Review of nanobody substitutions against the LpdD-like chaperone-like domain-containing protein

The target is the LpdD-like chaperone-like domain-containing protein from Clostridia.

Target sequence: METDNFWEIKKKLTFTEICVEVRRLGDDYHILVSGGECPHIGCTVLAIPRPSLDGSGKMSSTASVLNVTGHKDEEVCRYLAEKVSAGKKTTVVCTGGIHMDGITKEQIAEIVEAMRIIAGEIVDK

Starting nanobody, numbered sequentially along the chain as shown: DVQLVESGGGLVQPGGSLRLSCAASESISMFDDMAWYRQGPGEQRELVAVIEDLVTTTYADSVKGRFTISRDNAKNMVYLLMSNLRPEDTAVYYCNRIGEGPWGQGTQVTVSS

Computed backbone of the complex, before any changes:
Amino acid sequence: METDNFWEIKKKLTFTEICVEVRRLGDDYHILVSGGECPHIGCTVLAIPRPSLDGSGKMSSTASVLNVTGHKDEEVCRYLAEKVSAGKKTTVVCTGGIHMDGITKEQIAEIVEAMRIIAGEIVDK
Amino acid sequence: DVQLVESGGGLVQPGGSLRLSCAASESISMFDDMAWYRQGPGEQRELVAVIEDLVTTTYADSVKGRFTISRDNAKNMVYLLMSNLRPEDTAVYYCNRIGEGPWGQGTQVTVSS
Repeated sequence: METDNFWEIKKKLTFTEICVEVRRLGDDYHILVSGGECPHIGCTVLAIPRPSLDGSGKMSSTASVLNVTGHKDEEVCRYLAEKVSAGKKTTVVCTGGIHMDGITKEQIAEIVEAMRIIAGEIVDK
Repeated sequence: DVQLVESGGGLVQPGGSLRLSCAASESISMFDDMAWYRQGPGEQRELVAVIEDLVTTTYADSVKGRFTISRDNAKNMVYLLMSNLRPEDTAVYYCNRIGEGPWGQGTQVTVSS
């Protein structure tokens, strides 16, 4: 069920489907990422917006990470949490992961491209 | 912060080849796009080659067809293969993530007879 405060983004890849569930809590976001053969929670990331340290006036974010298993899950969750937190200027929590054992460089590149597109869709909505 | 250390530079004759290496102190994120830059004597630092999404490469016109950027995330390495080198390629070469960040020491490439 999709509402103004809850929706899904799905991206079909050559080897899996990525599903990102987005829930708003006031101005804040909770994001759940899943994909791969064995869906699981590999990490939880809290991102909080802050002005960029480069002095440009752009927004950035600071992330805190709780890992359960692998580093690749962390990279996906952290990327989404940080990008949405900076783009929406609010608190974001991202949980979940994408099962990536034994995948090729080209498959990882598919994941990276999909995550950039998904982050942009969330930020632009 | 990830520390990036460039190596592989040296003195080479015109037409020669070199492979530059960039070693990271920690894992480079799969979401980081990586690049090689260079700065010649009295010049501003310029972008030479970019690798995006782990596979998509883009080159400055002055090096297209002669330089190849590549990346090995398993080894935390970025490479620049330079062939058919010319005197104007003489510069200090730097590796960095796309965007502004701390620069390493670089590696000197000198192309001369």

Every structure and every binding outcome described here was computed by a structure prediction model; none was measured in an assay.

The first mutant changed three neighbouring residues in CDR1 of the binder: S29N/M30F/F31L. The predicted outcome for binding was a decline. In the template, S29 hydrogen-bonded to target E75, and M30 lay against E75, M100 and V112 while its backbone hydrogen-bonded to E75. F31 filled a patch made by E75, V76, Y79, V112 and M115, and its backbone hydrogen-bonded to R116. The model could not place the mutant reliably, so none of these contacts can be assumed to survive. Leucine is greasy but lacks phenylalanine's aromatic ring, which may have mattered, though the three substitutions cannot be separated. The template stayed as it was.

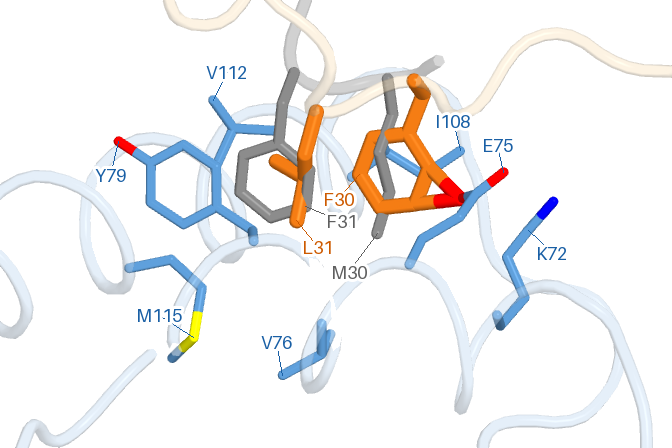
Close-up of M30F and F31L, with the old side chains in gray, the new ones in orange and target residues including E75, V76, Y79, V112 and M115 in blue. In every panel, a dashed line is a polar contact in that particular model; the text goes by what most predictions agree on, which may be fewer bonds.

The next mutant combined two CDR1 substitutions with one in CDR2: M30H/F31V/V55W. The effect on the binder's predicted hold on the target was a much looser one. V55 had made a small contact with target A109, while M30 and F31 held the E75, V76 and V112 side of the site. The prediction gave no dependable placement for any of the three new side chains. Valine is much smaller than phenylalanine and would probably leave part of the F31 patch unfilled, but histidine and tryptophan came in at the same time, so the blame cannot be assigned. None of the three was kept.

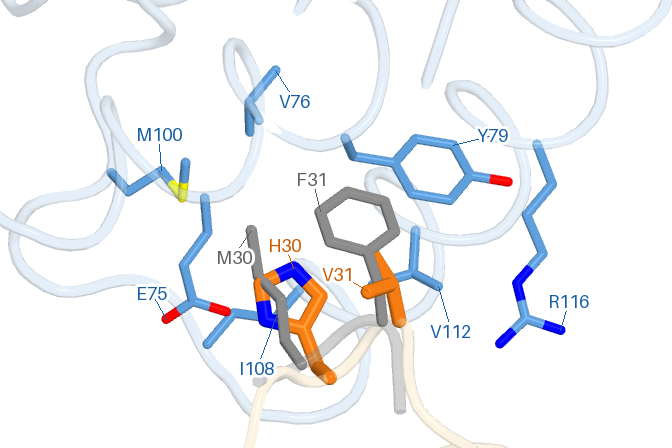
Close-up of M30H and F31V, laid onto the earlier design's pose, beside target residues E75, V76, Y79, M100, I108, V112 and R116.

The third mutant stayed within CDR2: E52R/L54Y/V55I. Together, these substitutions were predicted to favor binding to the target strongly. L54 had touched only I108; Y54 reached K105, I108 and A109. V55 had touched only A109; I55 added E106. Position 52 had no steady target contact before or after. Larger side chains at 54 and 55 probably covered more of the target, though the set was not split to show which substitution counted. All three were carried forward into the new template.

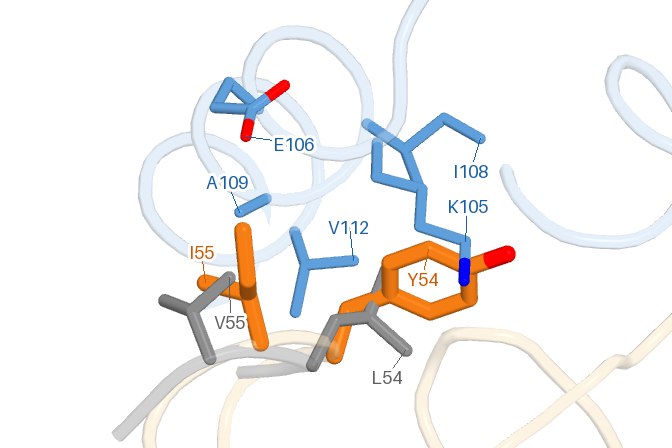
Close-up of L54Y and V55I beside target residues K105, E106, I108, A109 and V112.

A single CDR1 substitution followed: M30V. The outcome was a predicted loss of binding to the target. In this template M30 lay against K72, E75, I108 and V112, with its backbone hydrogen-bonded to E75. V30 kept the backbone bond and the contacts with E75, I108 and V112, but lost K72. The shorter valine side chain probably reached less of the surface. M30 was retained.

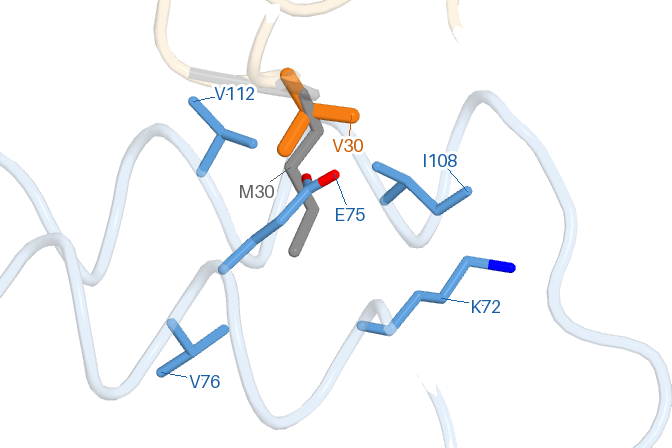
Close-up of M30V beside target residues K72, E75, V76, I108 and V112.

The next mutant spanned both loops: S29T/D53E/Y54H. For binding, the predicted outcome was a decline. T29 rested against E75 without the hydrogen bond that S29 had made. E53 lost D53's salt bridge with R116 and only grazed K105 and I108. H54 gave up K105 and I108 for A109 and V112. The whole pose shifted, which cost I55 its contacts with E106 and A109, while D1 of the binder gained contacts with L53 and S60. Those new contacts evidently did not make up the difference, but the shift hides each substitution's share. The template was unchanged.

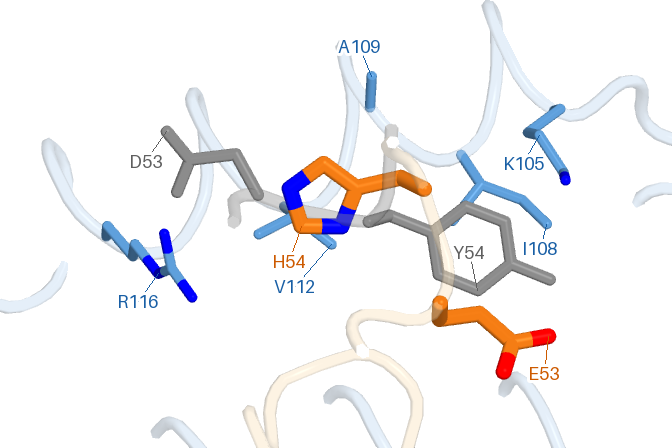
Close-up of D53E and Y54H beside target residues K105, I108, A109, V112 and R116.

At position 55 in CDR2, one substitution was made alone: I55F. The binder's predicted hold on the target became looser. I55 touched E106 and A109; F55 kept both and added K105, and M30 picked up M100. The contacts therefore grew, and they do not explain the decline. A bulky ring may simply fit less comfortably here than isoleucine. I55 stayed in the template.

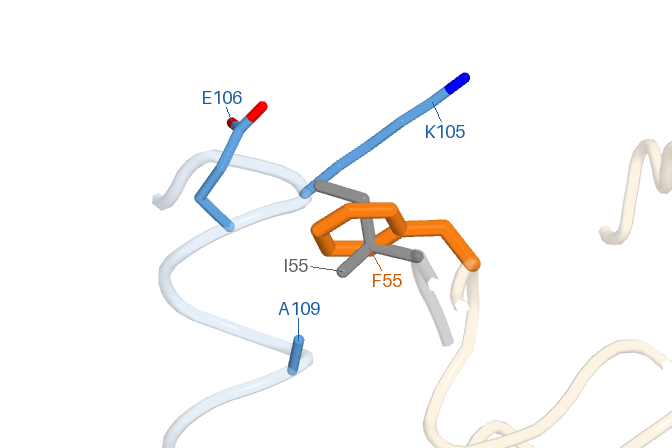
Close-up of I55F beside target residues K105, E106 and A109.

Three CDR1 positions changed together in the next mutant: S27G/S29A/F31P. This combination was predicted to disfavor binding to the target strongly. S27 had only a glancing contact with target H71, so it had little to lose. S29 had its hydrogen bond to E75, which alanine's side chain cannot make, and F31 had its broad hydrophobic contact. No trustworthy placement emerged for the mutant. Proline lacks the aromatic ring and restricts the backbone, a plausible source of trouble, but the effects are not separable. All three substitutions were dropped.

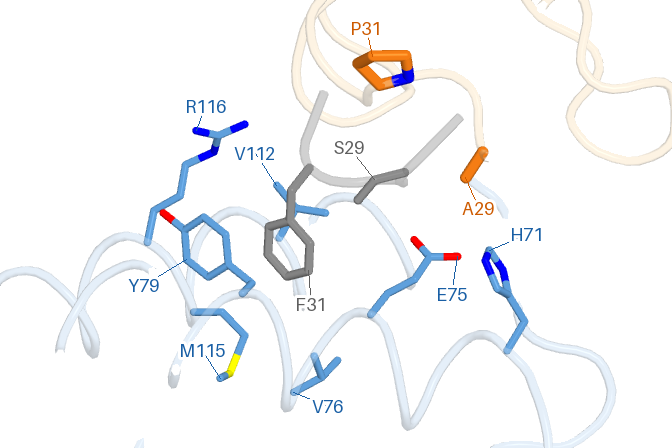
Close-up of S29A and F31P, laid onto the earlier design's pose, beside target residues H71, E75, V76, Y79, V112, M115 and R116.

Position 31 was then tested by itself, starting with F31G. The outcome was a large predicted loss of binding to the target. With no side chain, G31 has nothing to offer the patch of E75, V76, Y79, V112 and M115 that F31 covered, and the model no longer settled on a binding arrangement. Because nothing else changed, this result points directly at the phenylalanine side chain. F31 was kept.

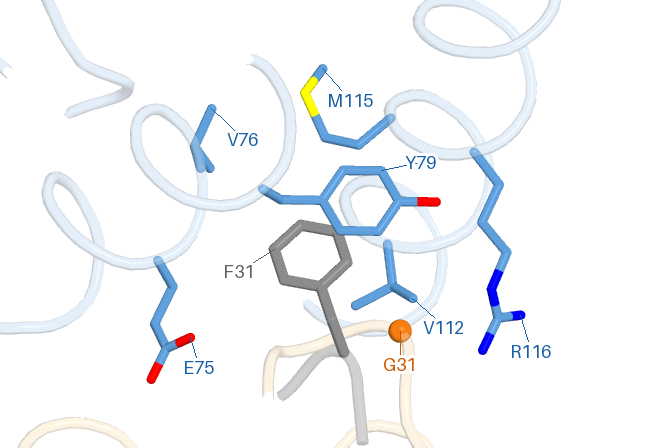
Close-up of F31G beside target residues E75, V76, Y79, V112, M115 and R116.

The same position next received a branched aliphatic residue: F31I. The predicted outcome for binding was a steep decline. Isoleucine is hydrophobic, like phenylalanine, yet the model again found no settled placement. Greasiness alone therefore seems insufficient; the flat aromatic ring probably matters too. The template did not change.

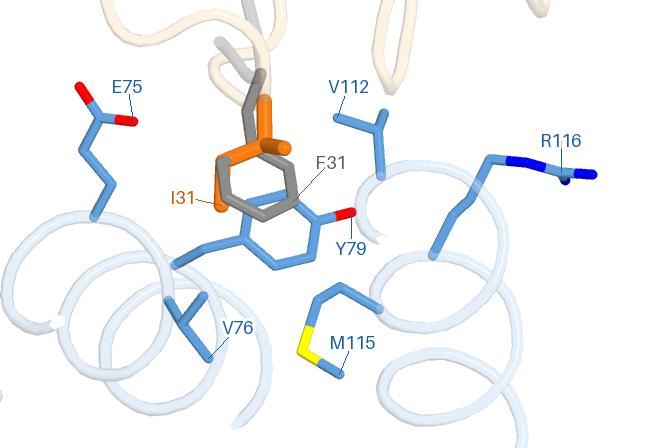
Close-up of F31I beside target residues E75, V76, Y79, V112, M115 and R116.

A larger aromatic residue was also placed there: F31W. The binder's predicted hold on the target was much looser. Tryptophan keeps an aromatic surface but is bulkier than phenylalanine, and the predicted placement was once more unreliable. Size is the likely difficulty, which suggests a site matched to a single phenyl ring. F31 remained.

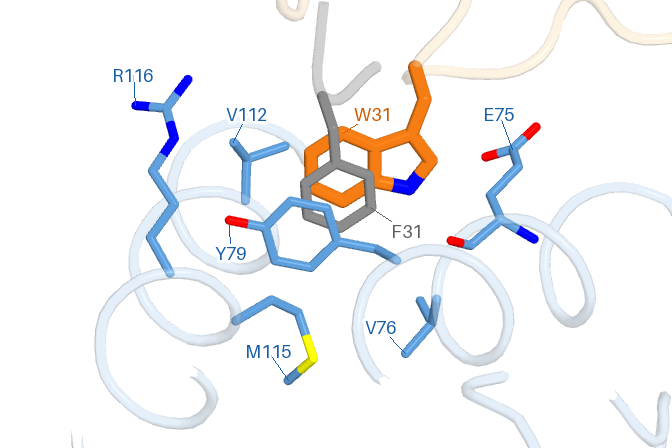
Close-up of F31W beside target residues E75, V76, Y79, V112, M115 and R116.

The following mutant changed charge in both loops: M30K/F31K/D53Q. As a set, it was predicted to disfavor binding to the target strongly. The template had M30 and F31 on largely hydrophobic ground near E75, and D53 in a salt bridge with R116. The mutant had no dependable pose. Lysine at 31 would put a charge where a ring had sat among V76, Y79, V112 and M115, and glutamine cannot form D53's salt bridge. Either could have contributed. Nothing was carried forward.

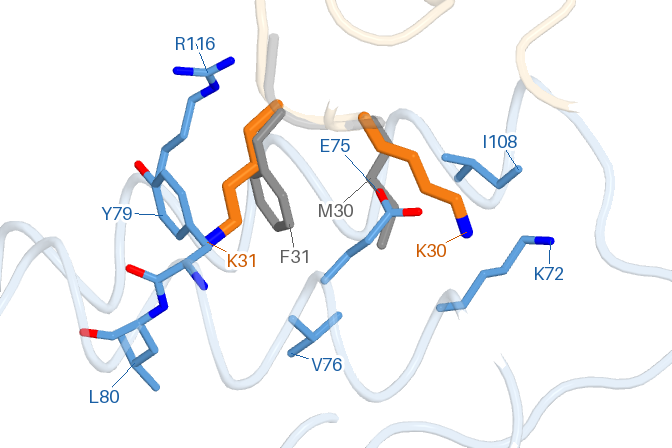
Close-up of M30K and F31K, laid onto the earlier design's pose, beside target residues K72, E75, V76, Y79, L80, I108 and R116.

Another three-part mutant was M30F/Y54L/I55G. The outcome was a large predicted loss of binding to the target. Y54 had covered K105, I108 and A109, and I55 had covered E106 and A109. Leucine is smaller than tyrosine and glycine has no side chain, so CDR2 probably lost much of its contact surface. The new placement was too uncertain to confirm this, and M30F adds a further unknown. The template was retained.

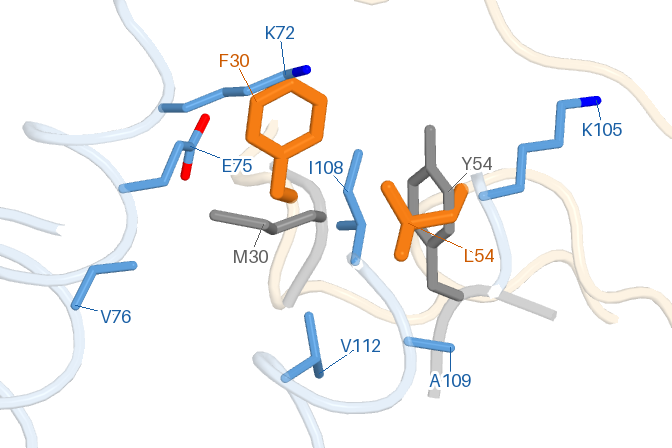
Close-up of M30F and Y54L beside target residues K72, E75, V76, K105, I108, A109 and V112.

The next mutant was M30W/D53F/I55H. For binding, the predicted outcome was a severe decline, even though a pose was found. W30 kept all of M30's contacts and added I111. F53 exchanged the salt bridge with R116 for contact with I108, and H55 touched K105 instead of E106 and A109. The pose shifted: F31 lost V76, Y54 lost I108, and binder D1 gained a salt bridge with target R50. Losing a charge pair and disturbing F31 may have outweighed the gains, but no single substitution can be blamed. None was kept.

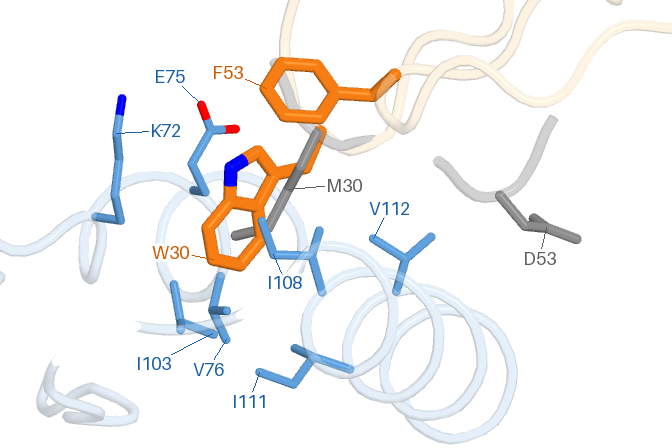
Close-up of M30W and D53F beside target residues K72, E75, V76, I103, I108, I111 and V112.

At the end of CDR1, one acidic residue was replaced: D33V. The effect on the binder's predicted hold was a tighter one. D33 had formed a salt bridge with R116, and V33 made only slight contact with it. D53 lost its own salt bridge with R116 as well. In exchange, R52 formed a salt bridge with E113, its backbone hydrogen-bonded to R116, and M30 reached M100. The new charge pair with E113 may have compensated for those lost at R116. D33V joined the template.

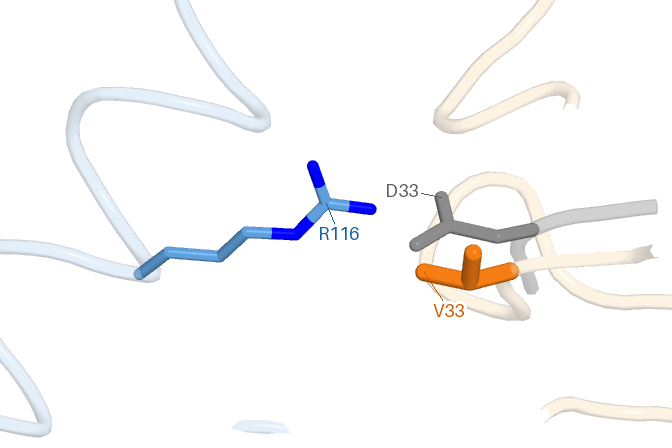
Close-up of D33V beside target residue R116.

In this altered setting, a substitution that had failed earlier was repeated: M30V. This time it was predicted to favor binding to the target. M30 had touched E75, M100 and V112, with a backbone hydrogen bond to E75; V30 touched only V112, and S29 lost its hydrogen bond to E75. The listed contacts shrank, so they do not explain the gain. The reversal shows that the value of this residue depends on its surroundings. V30 was carried forward.

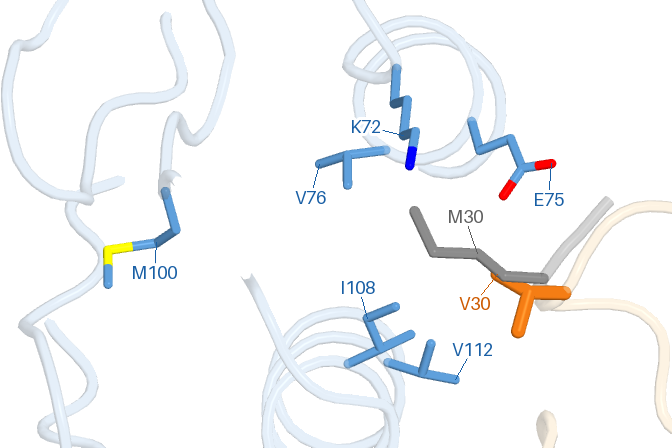
Close-up of M30V in the D33V background beside target residues K72, E75, V76, M100, I108 and V112.

One more CDR2 mutant was made from that template: R52A/D53E/I55G. The outcome was a large predicted loss of binding to the target. R52 had its salt bridge with E113 and its backbone hydrogen bond to R116, D53 touched A109, and I55 covered K105, E106 and A109. No reliable pose remained. Alanine cannot pair with E113 and glycine cannot cover I55's patch, so both losses are plausible causes, unseparated here. The template stood.

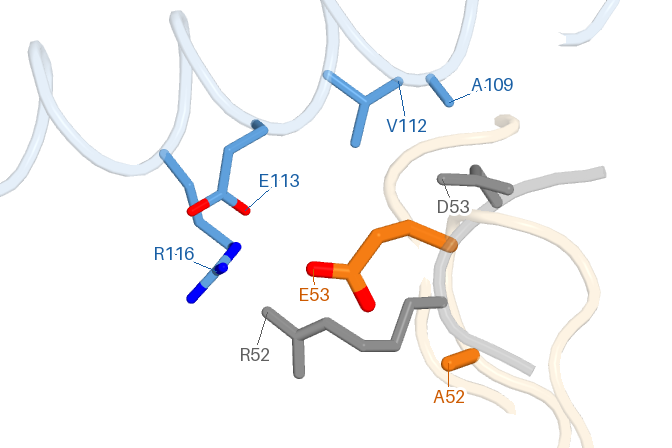
Close-up of R52A and D53E beside target residues A109, V112, E113 and R116.

The best design overall is therefore the template with M30V, D33V, E52R, L54Y and V55I, predicted to bind far better than the starting nanobody.

Final binder sequence: DVQLVESGGGLVQPGGSLRLSCAASESISVFDVMAWYRQGPGEQRELVAVIRDYITTTYADSVKGRFTISRDNAKNMVYLLMSNLRPEDTAVYYCNRIGEGPWGQGTQVTVSS

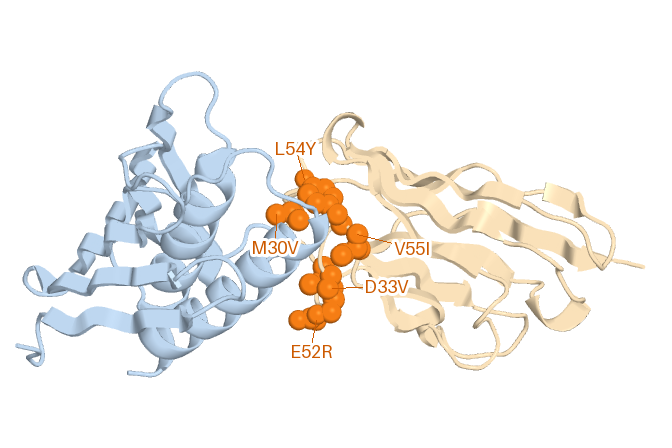
The whole final complex, with the target in pale blue, the binder in pale orange and the side chains that differ from the start shown as orange spheres.

For this target, the predictions favor a binder built around F31. Its ring meets E75, V76, Y79, V112 and M115, and glycine, isoleucine and tryptophan each failed there alone; leucine, valine, proline and lysine appeared only in losing combinations. In CDR2, the predictions favor tyrosine at 54, over K105 and I108, and isoleucine at 55, over K105, E106 and A109. Phenylalanine at 55 was worse by itself, while the evidence against smaller or polar residues at both positions comes from combinations. Arginine at 52 suits acidic E113, a pairing seen only once D33 had become valine. Aspartate at 53 is best left alone, since glutamate, glutamine and phenylalanine all appeared in losing sets, although its salt bridge with R116 proved dispensable. Position 30 depends on context: valine lost with D33 present and gained with V33. Above all, avoid disturbing F31, and avoid stripping bulk from 54 and 55 or charge from 52, with the caution that these last losses were never isolated.